Biochemist: The target is a MobA-like NTP transferase domain-containing protein from Pseudomonadota. The site mixes greasy side chains with charges and backbone polar groups, so a binder must cover the first without burying the rest unpaired. We start from a nanobody, with both chains numbered sequentially.

Target sequence: MTSAAMTSMMSRTAIILVASGLSRRFGRRDKLTANLAGRPLVEHAARAIATLNPLTRVAVCPSGSPAIGEQLIDRFVIAVNKKPKQGLGHSIALGAQIALQFKPDQIMVCMGDMPFIEPWLLEAIAARRANGDADIVHAGGPDRPHPPTIFGPACFEQLAALDGDDGAKALLKSNSLRVVAFSGPAPLLLDVDTRDDLELAHRQIDIRTRYAERREMPAALRVPVPGPRLAHETQIDPATGDPRVRSKALGAG

Starting nanobody: QVKLQQSGGGLVQPGGSLRLSCAASESLSRVYMMGWYRQAPGNQRELVATINREGGINYADSVKGRFTISRDNAKNTVYLQMNNLEPGDTAVYYCNLFNNSIYTENGAYWGQGTQVTVSS

Predicted starting complex, target first:
Amino acid sequence: MTSAAMTSMMSRTAIILVASGLSRRFGRRDKLTANLAGRPLVEHAARAIATLNPLTRVAVCPSGSPAIGEQLIDRFVIAVNKKPKQGLGHSIALGAQIALQFKPDQIMVCMGDMPFIEPWLLEAIAARRANGDADIVHAGGPDRPHPPTIFGPACFEQLAALDGDDGAKALLKSNSLRVVAFSGPAPLLLDVDTRDDLELAHRQIDIRTRYAERREMPAALRVPVPGPRLAHETQIDPATGDPRVRSKALGAG
Amino acid sequence: QVKLQQSGGGLVQPGGSLRLSCAASESLSRVYMMGWYRQAPGNQRELVATINREGGINYADSVKGRFTISRDNAKNTVYLQMNNLEPGDTAVYYCNLFNNSIYTENGAYWGQGTQVTVSS
Repeated sequence: MTSAAMTSMMSRTAIILVASGLSRRFGRRDKLTANLAGRPLVEHAARAIATLNPLTRVAVCPSGSPAIGEQLIDRFVIAVNKKPKQGLGHSIALGAQIALQFKPDQIMVCMGDMPFIEPWLLEAIAARRANGDADIVHAGGPDRPHPPTIFGPACFEQLAALDGDDGAKALLKSNSLRVVAFSGPAPLLLDVDTRDDLELAHRQIDIRTRYAERREMPAALRVPVPGPRLAHETQIDPATGDPRVRSKALGAG
Repeated sequence: QVKLQQSGGGLVQPGGSLRLSCAASESLSRVYMMGWYRQAPGNQRELVATINREGGINYADSVKGRFTISRDNAKNTVYLQMNNLEPGDTAVYYCNLFNNSIYTENGAYWGQGTQVTVSS
């Protein structure tokens, strides 16, 4: 699949960024504004989505934390969630109700607490569903669905009517829908739920930054990372099948 | 409450051109997404073109290379330039915009529709 063809599939995709599903008393909304490498946590996922040109970008934001909406309003259509305690299903439904007004061919759901999603992953998931007969494609492995998740038209009515804490879990477990696992690289799917997760995310960004600086050095000073994980061609060296991430070769954690 | 007033349209022969306009009652500078949709008799309303605040543009495959969407924020107007029209382009054309706010309910606003008929 070429980059131009992947971009074409995205033009019929509505993307929902869930930034309000955290109605817990410890403030999952506070985590979305927490600093990660100089930006609010939610901005990392938002920036990845904003590099794409989908049919529309919808962000579901809590009314009680306008700072999240202020971060996103220039790049996303805002779906204001006045009832964040009604759970993830309610948040997805609000986003879907707005997204469907644009008549998409498919709807992708992304989570605001996943700072490492990348544009190529989102494009690949969109292309996998659009070029096949799956009703749902998710980024996780066969045994464990994981967002981002993309939904075809058979799901639209149910998406717009979701409620409760389980999100789209019933759709993912349906016997009447074809659900496909994309099996994306696990490091891109890291979500931040705890302070320890946030600290790990800080460390991963720091390692990636130092690796990027070294890639601009002469080739003799770079050490390739062995052993590819086969999830999508654009992440893997097409000639050898080996990943190009030098942090593993340096023993960084 | 945003109101959209459409103009343009009409009867044209195959190969002809039309320019549709959609004027908004409020500034487009706060609008994130605008679009053109069309509906032929017996069909569902389908996407023709969208333009977002960042200048990102999407076209339906059936109109690529023939239609151009644009906006003029100074005139609060979105345009659809339709060239090399074909009989399959016959439809009622609707503009829409999505008003965006973190404080109030959001929603799509639709123009009244304008008929485009491509017939010899």

Structural biologist: Every structure and binding effect here is computed from a model of the interface, and none is measured.

Biochemist: The binder's S101, in CDR3, grazes the target's I73, I78 and V80. Does binding survive S101->F intact?

Structural biologist: No, it is predicted to weaken sharply, and no reliable bound arrangement emerges. Perhaps a phenyl ring cannot fit where serine sits.

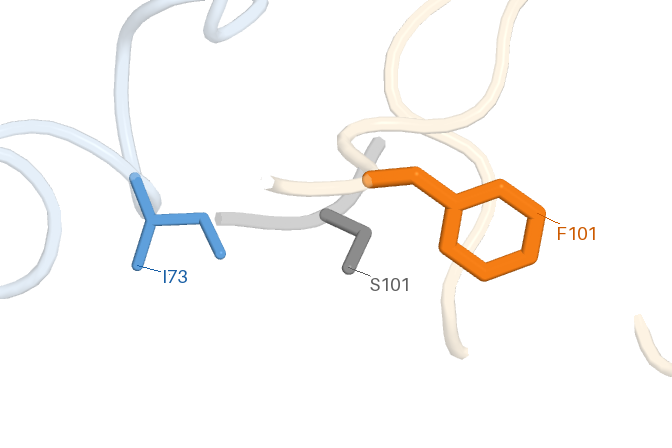
S101->F near the target's I73, with the old side chain gray, the new one orange and target residues blue. Dashes in these pictures mark polar contacts in a single prediction; the text follows the consensus of the predictions, so the two can differ.

Biochemist: The binder's Y32, in CDR1, lies against target residues D74 through V77 and hydrogen-bonds to R57 and the R75 backbone. Should Y32->D bind worse than the best design so far?

Structural biologist: Yes, far worse by prediction, with no dependable pose. Aspartate probably forfeits the ring's broad contact and brings negative charge near the target's D74.

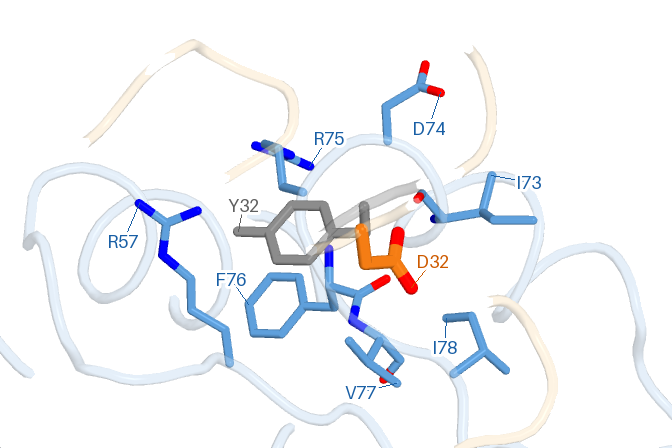
Y32->D, overlaid on the earlier pose, with the target's R57 and I73 through I78.

Biochemist: In CDR1, M33 rests on the target's T56 and F102; in CDR3, N106 hydrogen-bonds to the target's I78 backbone. Would M33->D with N106->L make the binder better?

Structural biologist: Probably not; it looks much worse, and the model cannot place it confidently. Burying a charge beside the target's F102 could be costly, as could losing the hydrogen bond.

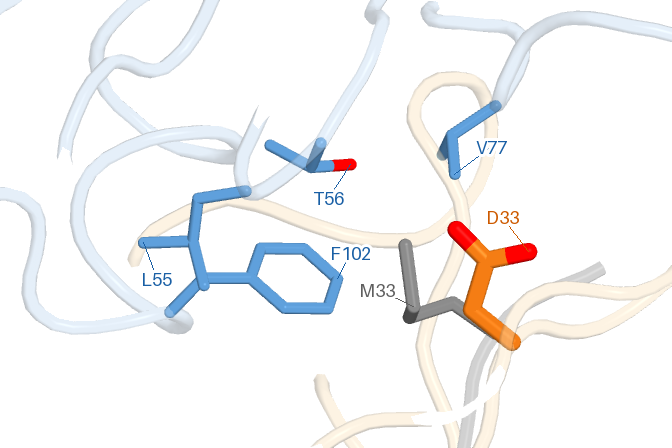
M33->D, overlaid on the earlier pose, with the target's L55, T56, V77 and F102.

Biochemist: CDR2's R53 forms a salt bridge with the target's D74, and CDR3's T104 brushes the target's V80. Is R53->D with T104->I predicted to be an improvement?

Structural biologist: No, a large step backward, without a trustworthy pose. Turning a salt bridge into repulsion is the likelier cause, though neither change is tested alone.

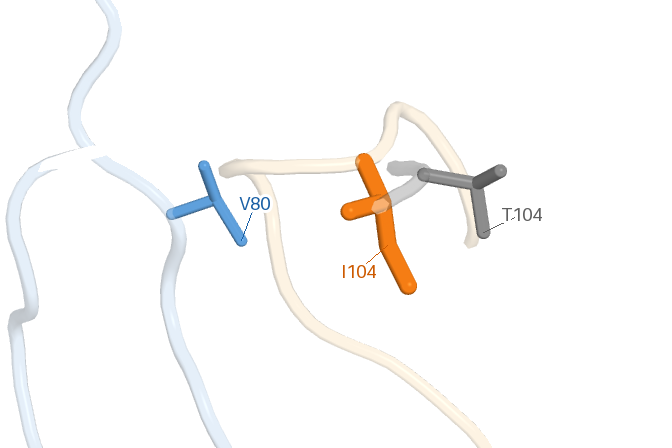
T104->I, overlaid on the earlier pose, beside the target's V80.

Biochemist: N96, in CDR3, only skims the target's Q101. Evaluate N96->Y against the best design so far.

Structural biologist: It probably matches it, so we keep asparagine. The tyrosine meets the target's F102 and the binder's E54 reaches the target's R75, but the binder's M33 leaves the target's T56. These shifts may cancel.

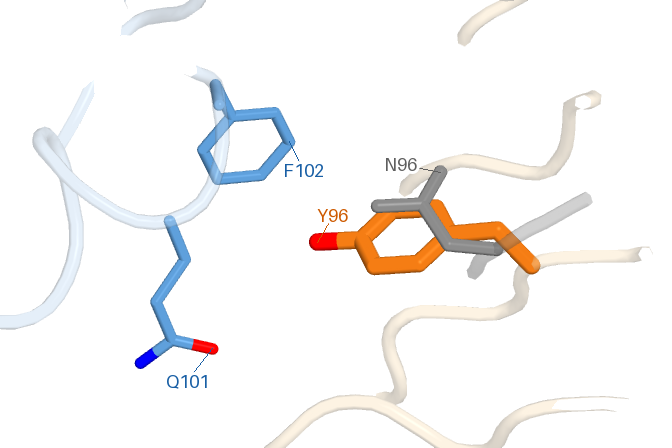
N96->Y with the target's Q101 and F102.

Biochemist: CDR3's E105 makes a salt bridge with the target's K82. Could E105->W weaken the interaction?

Structural biologist: Unlikely; it should stay similar, and the change is not kept. Tryptophan finds no lasting contact, which suggests the salt bridge contributes little, as is common for exposed ion pairs.

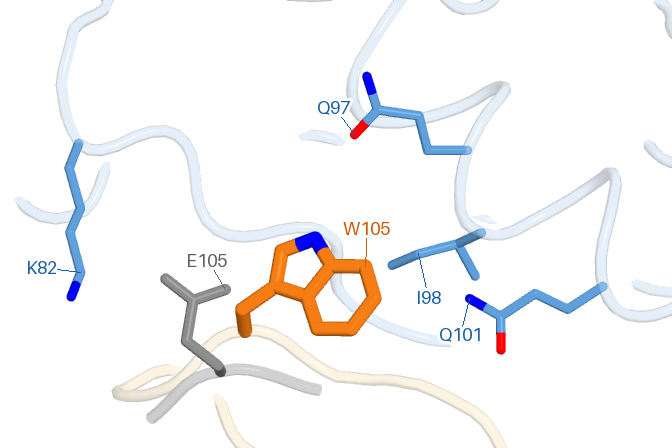
E105->W with the target's K82, Q97, I98 and Q101.

Biochemist: CDR2's E54 pairs with the target's R57, while CDR3's I102 sits against the target's G69, E70 and I78. Does binding survive E54->N with I102->S?

Structural biologist: No, predicted binding falls steeply, and the pose becomes uncertain. The mutant gives up a charge pair and a nonpolar side chain together, so either could matter.

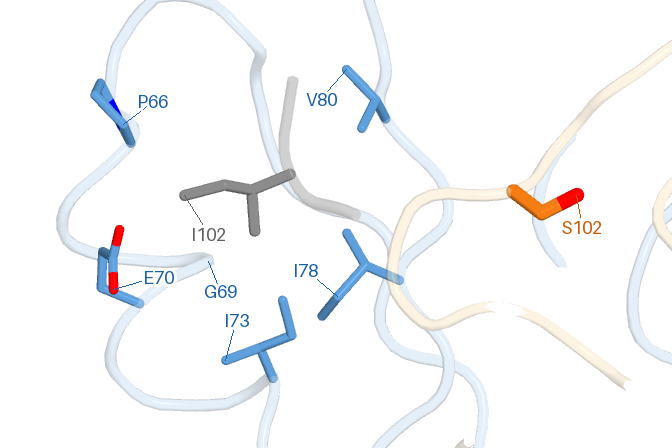
I102->S, overlaid on the earlier pose, with target residues including G69, E70 and I78.

Biochemist: The binder's Y32 covers the target's D74 through V77 and bonds to its R57; CDR2's T50 just reaches the target's L55. Should Y32->L with T50->W bind worse?

Structural biologist: Yes, it is expected to be much worse, with no convincing placement. Leucine lacks tyrosine's flat ring and hydroxyl, and tryptophan may crowd the interface.

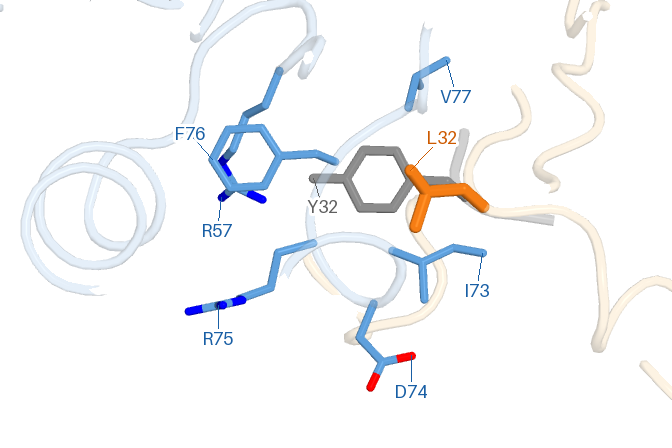
Y32->L with the target's R57 and I73 through V77.

Biochemist: CDR3's N100 hydrogen-bonds to the target backbone at I73, F76 and I78 and touches V77; the binder's N106 also bonds to that I78 backbone. Would N100->Q with N106->I help?

Structural biologist: Probably not; it looks worse. Glutamine contacts and bonds to the target's I73 alone, while isoleucine merely grazes the target's V77, I78 and I98. The extra methylene plausibly pushes the amide out of register, though both changes remove bonds.

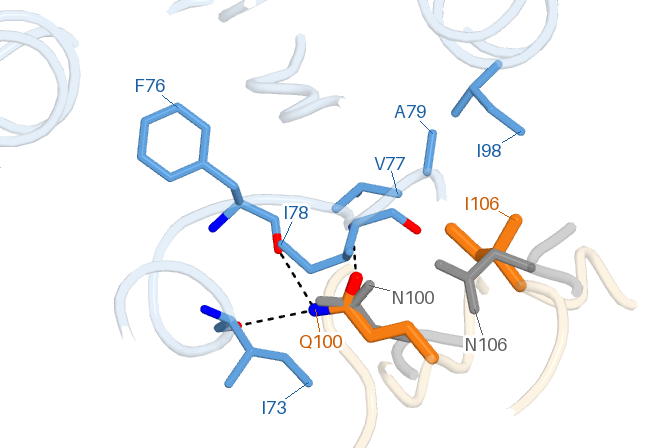
N100->Q and N106->I with target residues including I73, F76, V77 and I78.

Biochemist: The binder's T50 lightly touches the target's L55, and its I102 lies on the target's G69, E70 and I78. Is T50->A with I102->K a predicted improvement?

Structural biologist: No, roughly equal, so neither is kept. Alanine has no stable contact, and lysine only brushes the target's I73. Meanwhile the binder's R30 pairs with the target's D74, and its Y103 settles on the target's G69 and I73, perhaps compensating.

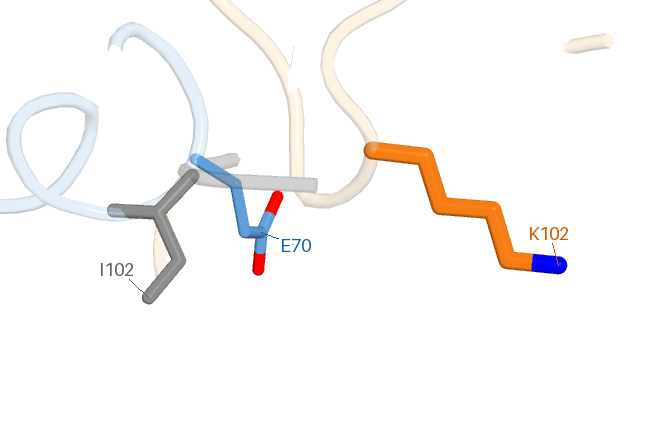
I102->K near the target's E70, with the old binder overlaid on the new pose.

Biochemist: CDR2's I57 hydrogen-bonds through its backbone to the target's N53. How does I57->T compare with the best design so far?

Structural biologist: It probably outperforms it, and we carry it forward. Threonine holds no steady contact, although the binder's F98 now touches the target's Q101. The contacts do not clearly explain the gain.

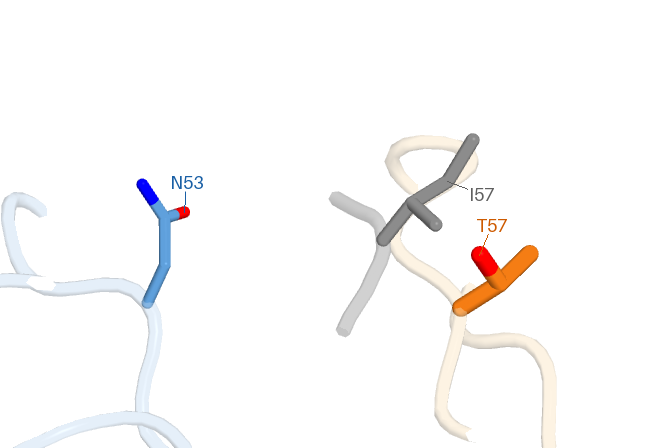
I57->T beside the target's N53.

Biochemist: In this design, the binder's Y32 bonds to the target's R57 and lies over R75, F76 and V77. Could Y32->R weaken the interaction?

Structural biologist: Yes, it likely weakens it greatly, leaving no credible pose. A flexible cation probably replaces the ring poorly, especially between the target's R57 and R75.

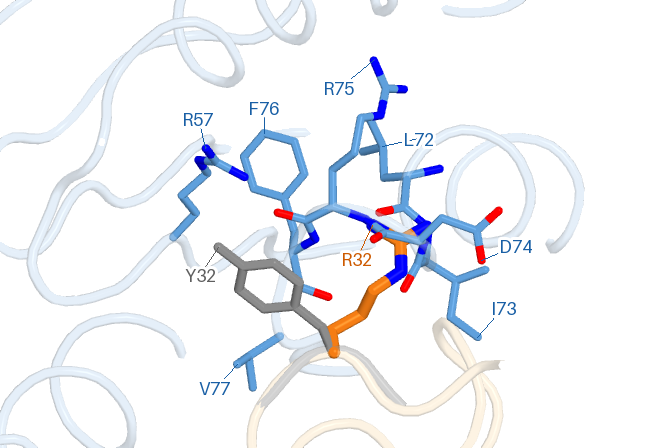
Y32->R, overlaid on the earlier pose, with the target's R57 and L72 through V77.

Biochemist: The binder's M33 now contacts the target's T56, V77 and F102, and its E105 pairs with the target's K82. Does binding survive M33->Q with E105->D?

Structural biologist: Yes, and it is predicted to improve, so both are kept. Glutamine still lies against the target's T56 and F102 and adds hydrogen bonds to T56 and the L55 backbone. Aspartate retains the salt bridge. A neutral amide of methionine's approximate size seems to suit this partly polar patch, but other contacts shift too, and neither change is isolated.

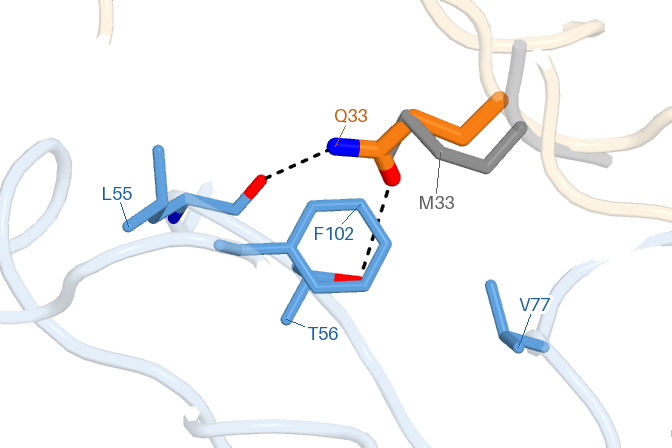
M33->Q with the target's L55, T56, V77 and F102.

Biochemist: CDR3's N99 has no persistent target contact, and its N106 bonds to the target's I78 backbone. Should N99->V with N106->G bind worse?

Structural biologist: No, it should bind better, and it becomes the best design so far. Neither new residue holds on to the target. However, the binder's Y37 regains a bond to the target's Q101 backbone, while binder residues L47 and T50 meet the target's K103 and F102, respectively. The pair may reshape CDR3 so the nanobody seats better.

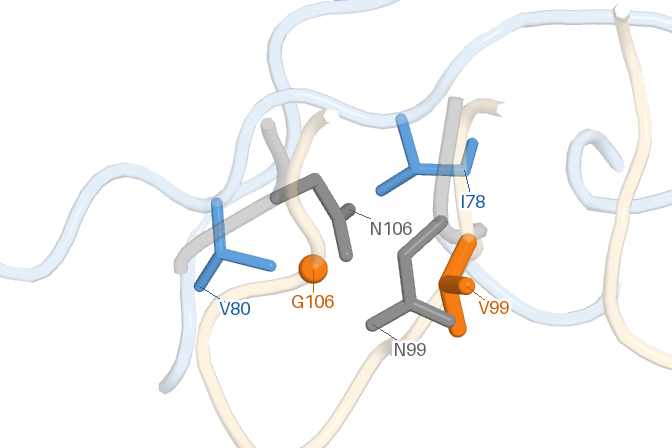
N99->V and N106->G with the target's I78 and V80.

Biochemist: The binder's Y32 spans the target's D74 through V77, bonding to R57 and the R75 backbone; its S101 skims the target's I78 and V80. Would Y32->N with S101->A make it better?

Structural biologist: Probably not; it looks far worse. Asparagine bonds to the target backbone at I73 and F76 and touches F76 and V77, but misses R57. Alanine gains a backbone bond with the target's I78 and rests on V80. The binder's N100 also loses its bond to the target's F76. Given the earlier mutants, I suspect the missing tyrosine.

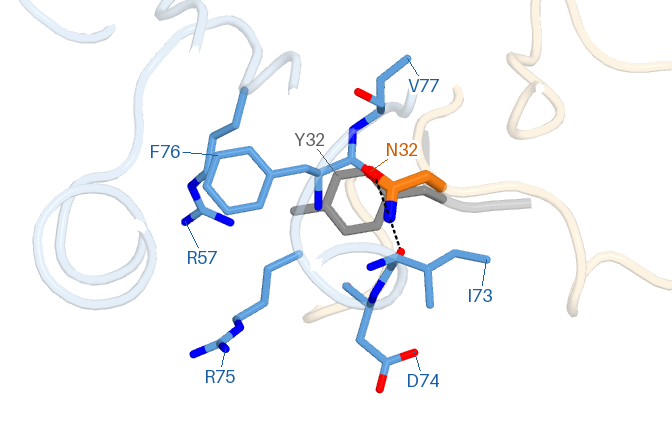
Y32->N with the target's R57 and I73 through V77.

Biochemist: In CDR2, T57's backbone bonds to the target's N53, while N58 touches the target's S11 and L55 and bonds to the P54 backbone. Is T57->A with N58->W predicted to improve things?

Structural biologist: No, it is about equal, and we keep neither. Alanine makes no lasting contact. Tryptophan covers the target's S11, R12 and L55 and bonds to the S11 backbone, while the binder's L47 leaves L55. This seems an even trade.

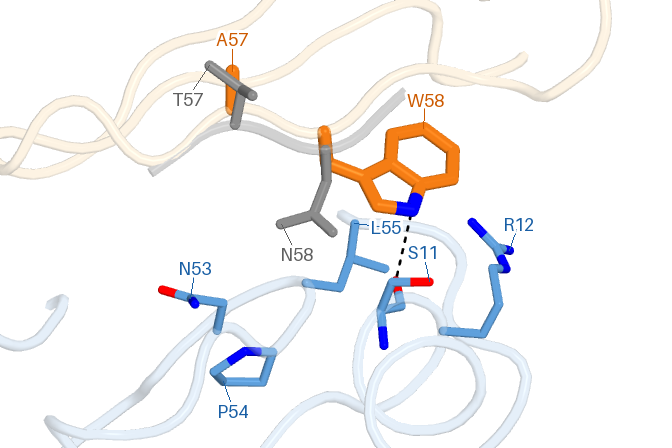
T57->A and N58->W with the target's S11, R12, N53, P54 and L55.

Biochemist: CDR3's F98 rests on the target's V77 and I98. Evaluate F98->M.

Structural biologist: It probably underperforms the best design so far by a wide margin. Methionine touches the target's V77 and F102 but loses I98, and binder residues Y37, L47 and T50 lose their contacts with the target's Q101, K103 and F102. The rigid ring may brace this whole face.

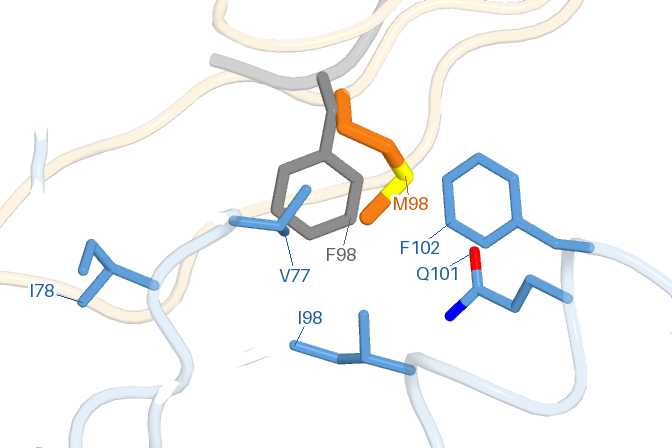
F98->M with the target's V77, I78, I98, Q101 and F102.

Biochemist: Which design comes out best overall?

Structural biologist: The one carrying M33->Q, I57->T, N99->V, E105->D and N106->G. It is predicted to bind far better than the start, with a confidently modelled interface.

Final nanobody: QVKLQQSGGGLVQPGGSLRLSCAASESLSRVYQMGWYRQAPGNQRELVATINREGGTNYADSVKGRFTISRDNAKNTVYLQMNNLEPGDTAVYYCNLFVNSIYTDGGAYWGQGTQVTVSS

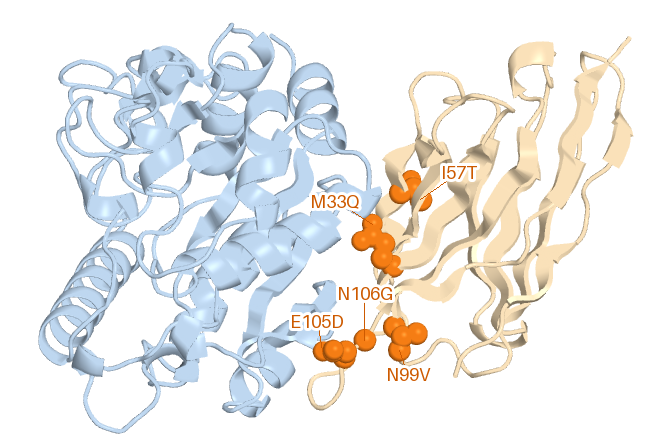
The whole final complex, with the target pale blue, the binder pale orange and side chains that differ from the start as orange spheres.

Biochemist: What does this target want from a binder?

Structural biologist: The predictions favor two aromatic anchors: binder Y32, lying across the target's D74 through V77 and bonding to R57, and binder F98, on the target's V77 and I98. They also favor neutral amides that satisfy the target's backbone, with binder N100 reaching I73, F76 and I78, and binder Q33 reaching L55. Binder R53 and E54 complement the target's D74 and R57. Support for these amides and charges is less direct, since it comes from paired changes.

Binder positions 96 and 105 look tolerant, as do 58 and 102 in some combinations. Threonine is favored over isoleucine at binder position 57, and V99 with G106 is favored despite neither making steady contact.

The predictions argue against replacing either aromatic anchor or putting a bulky ring at binder position 101 and, more tentatively, against aspartate at binder positions 33 or 53. Extra contacts at the edge seem unlikely to make up for a lost anchor.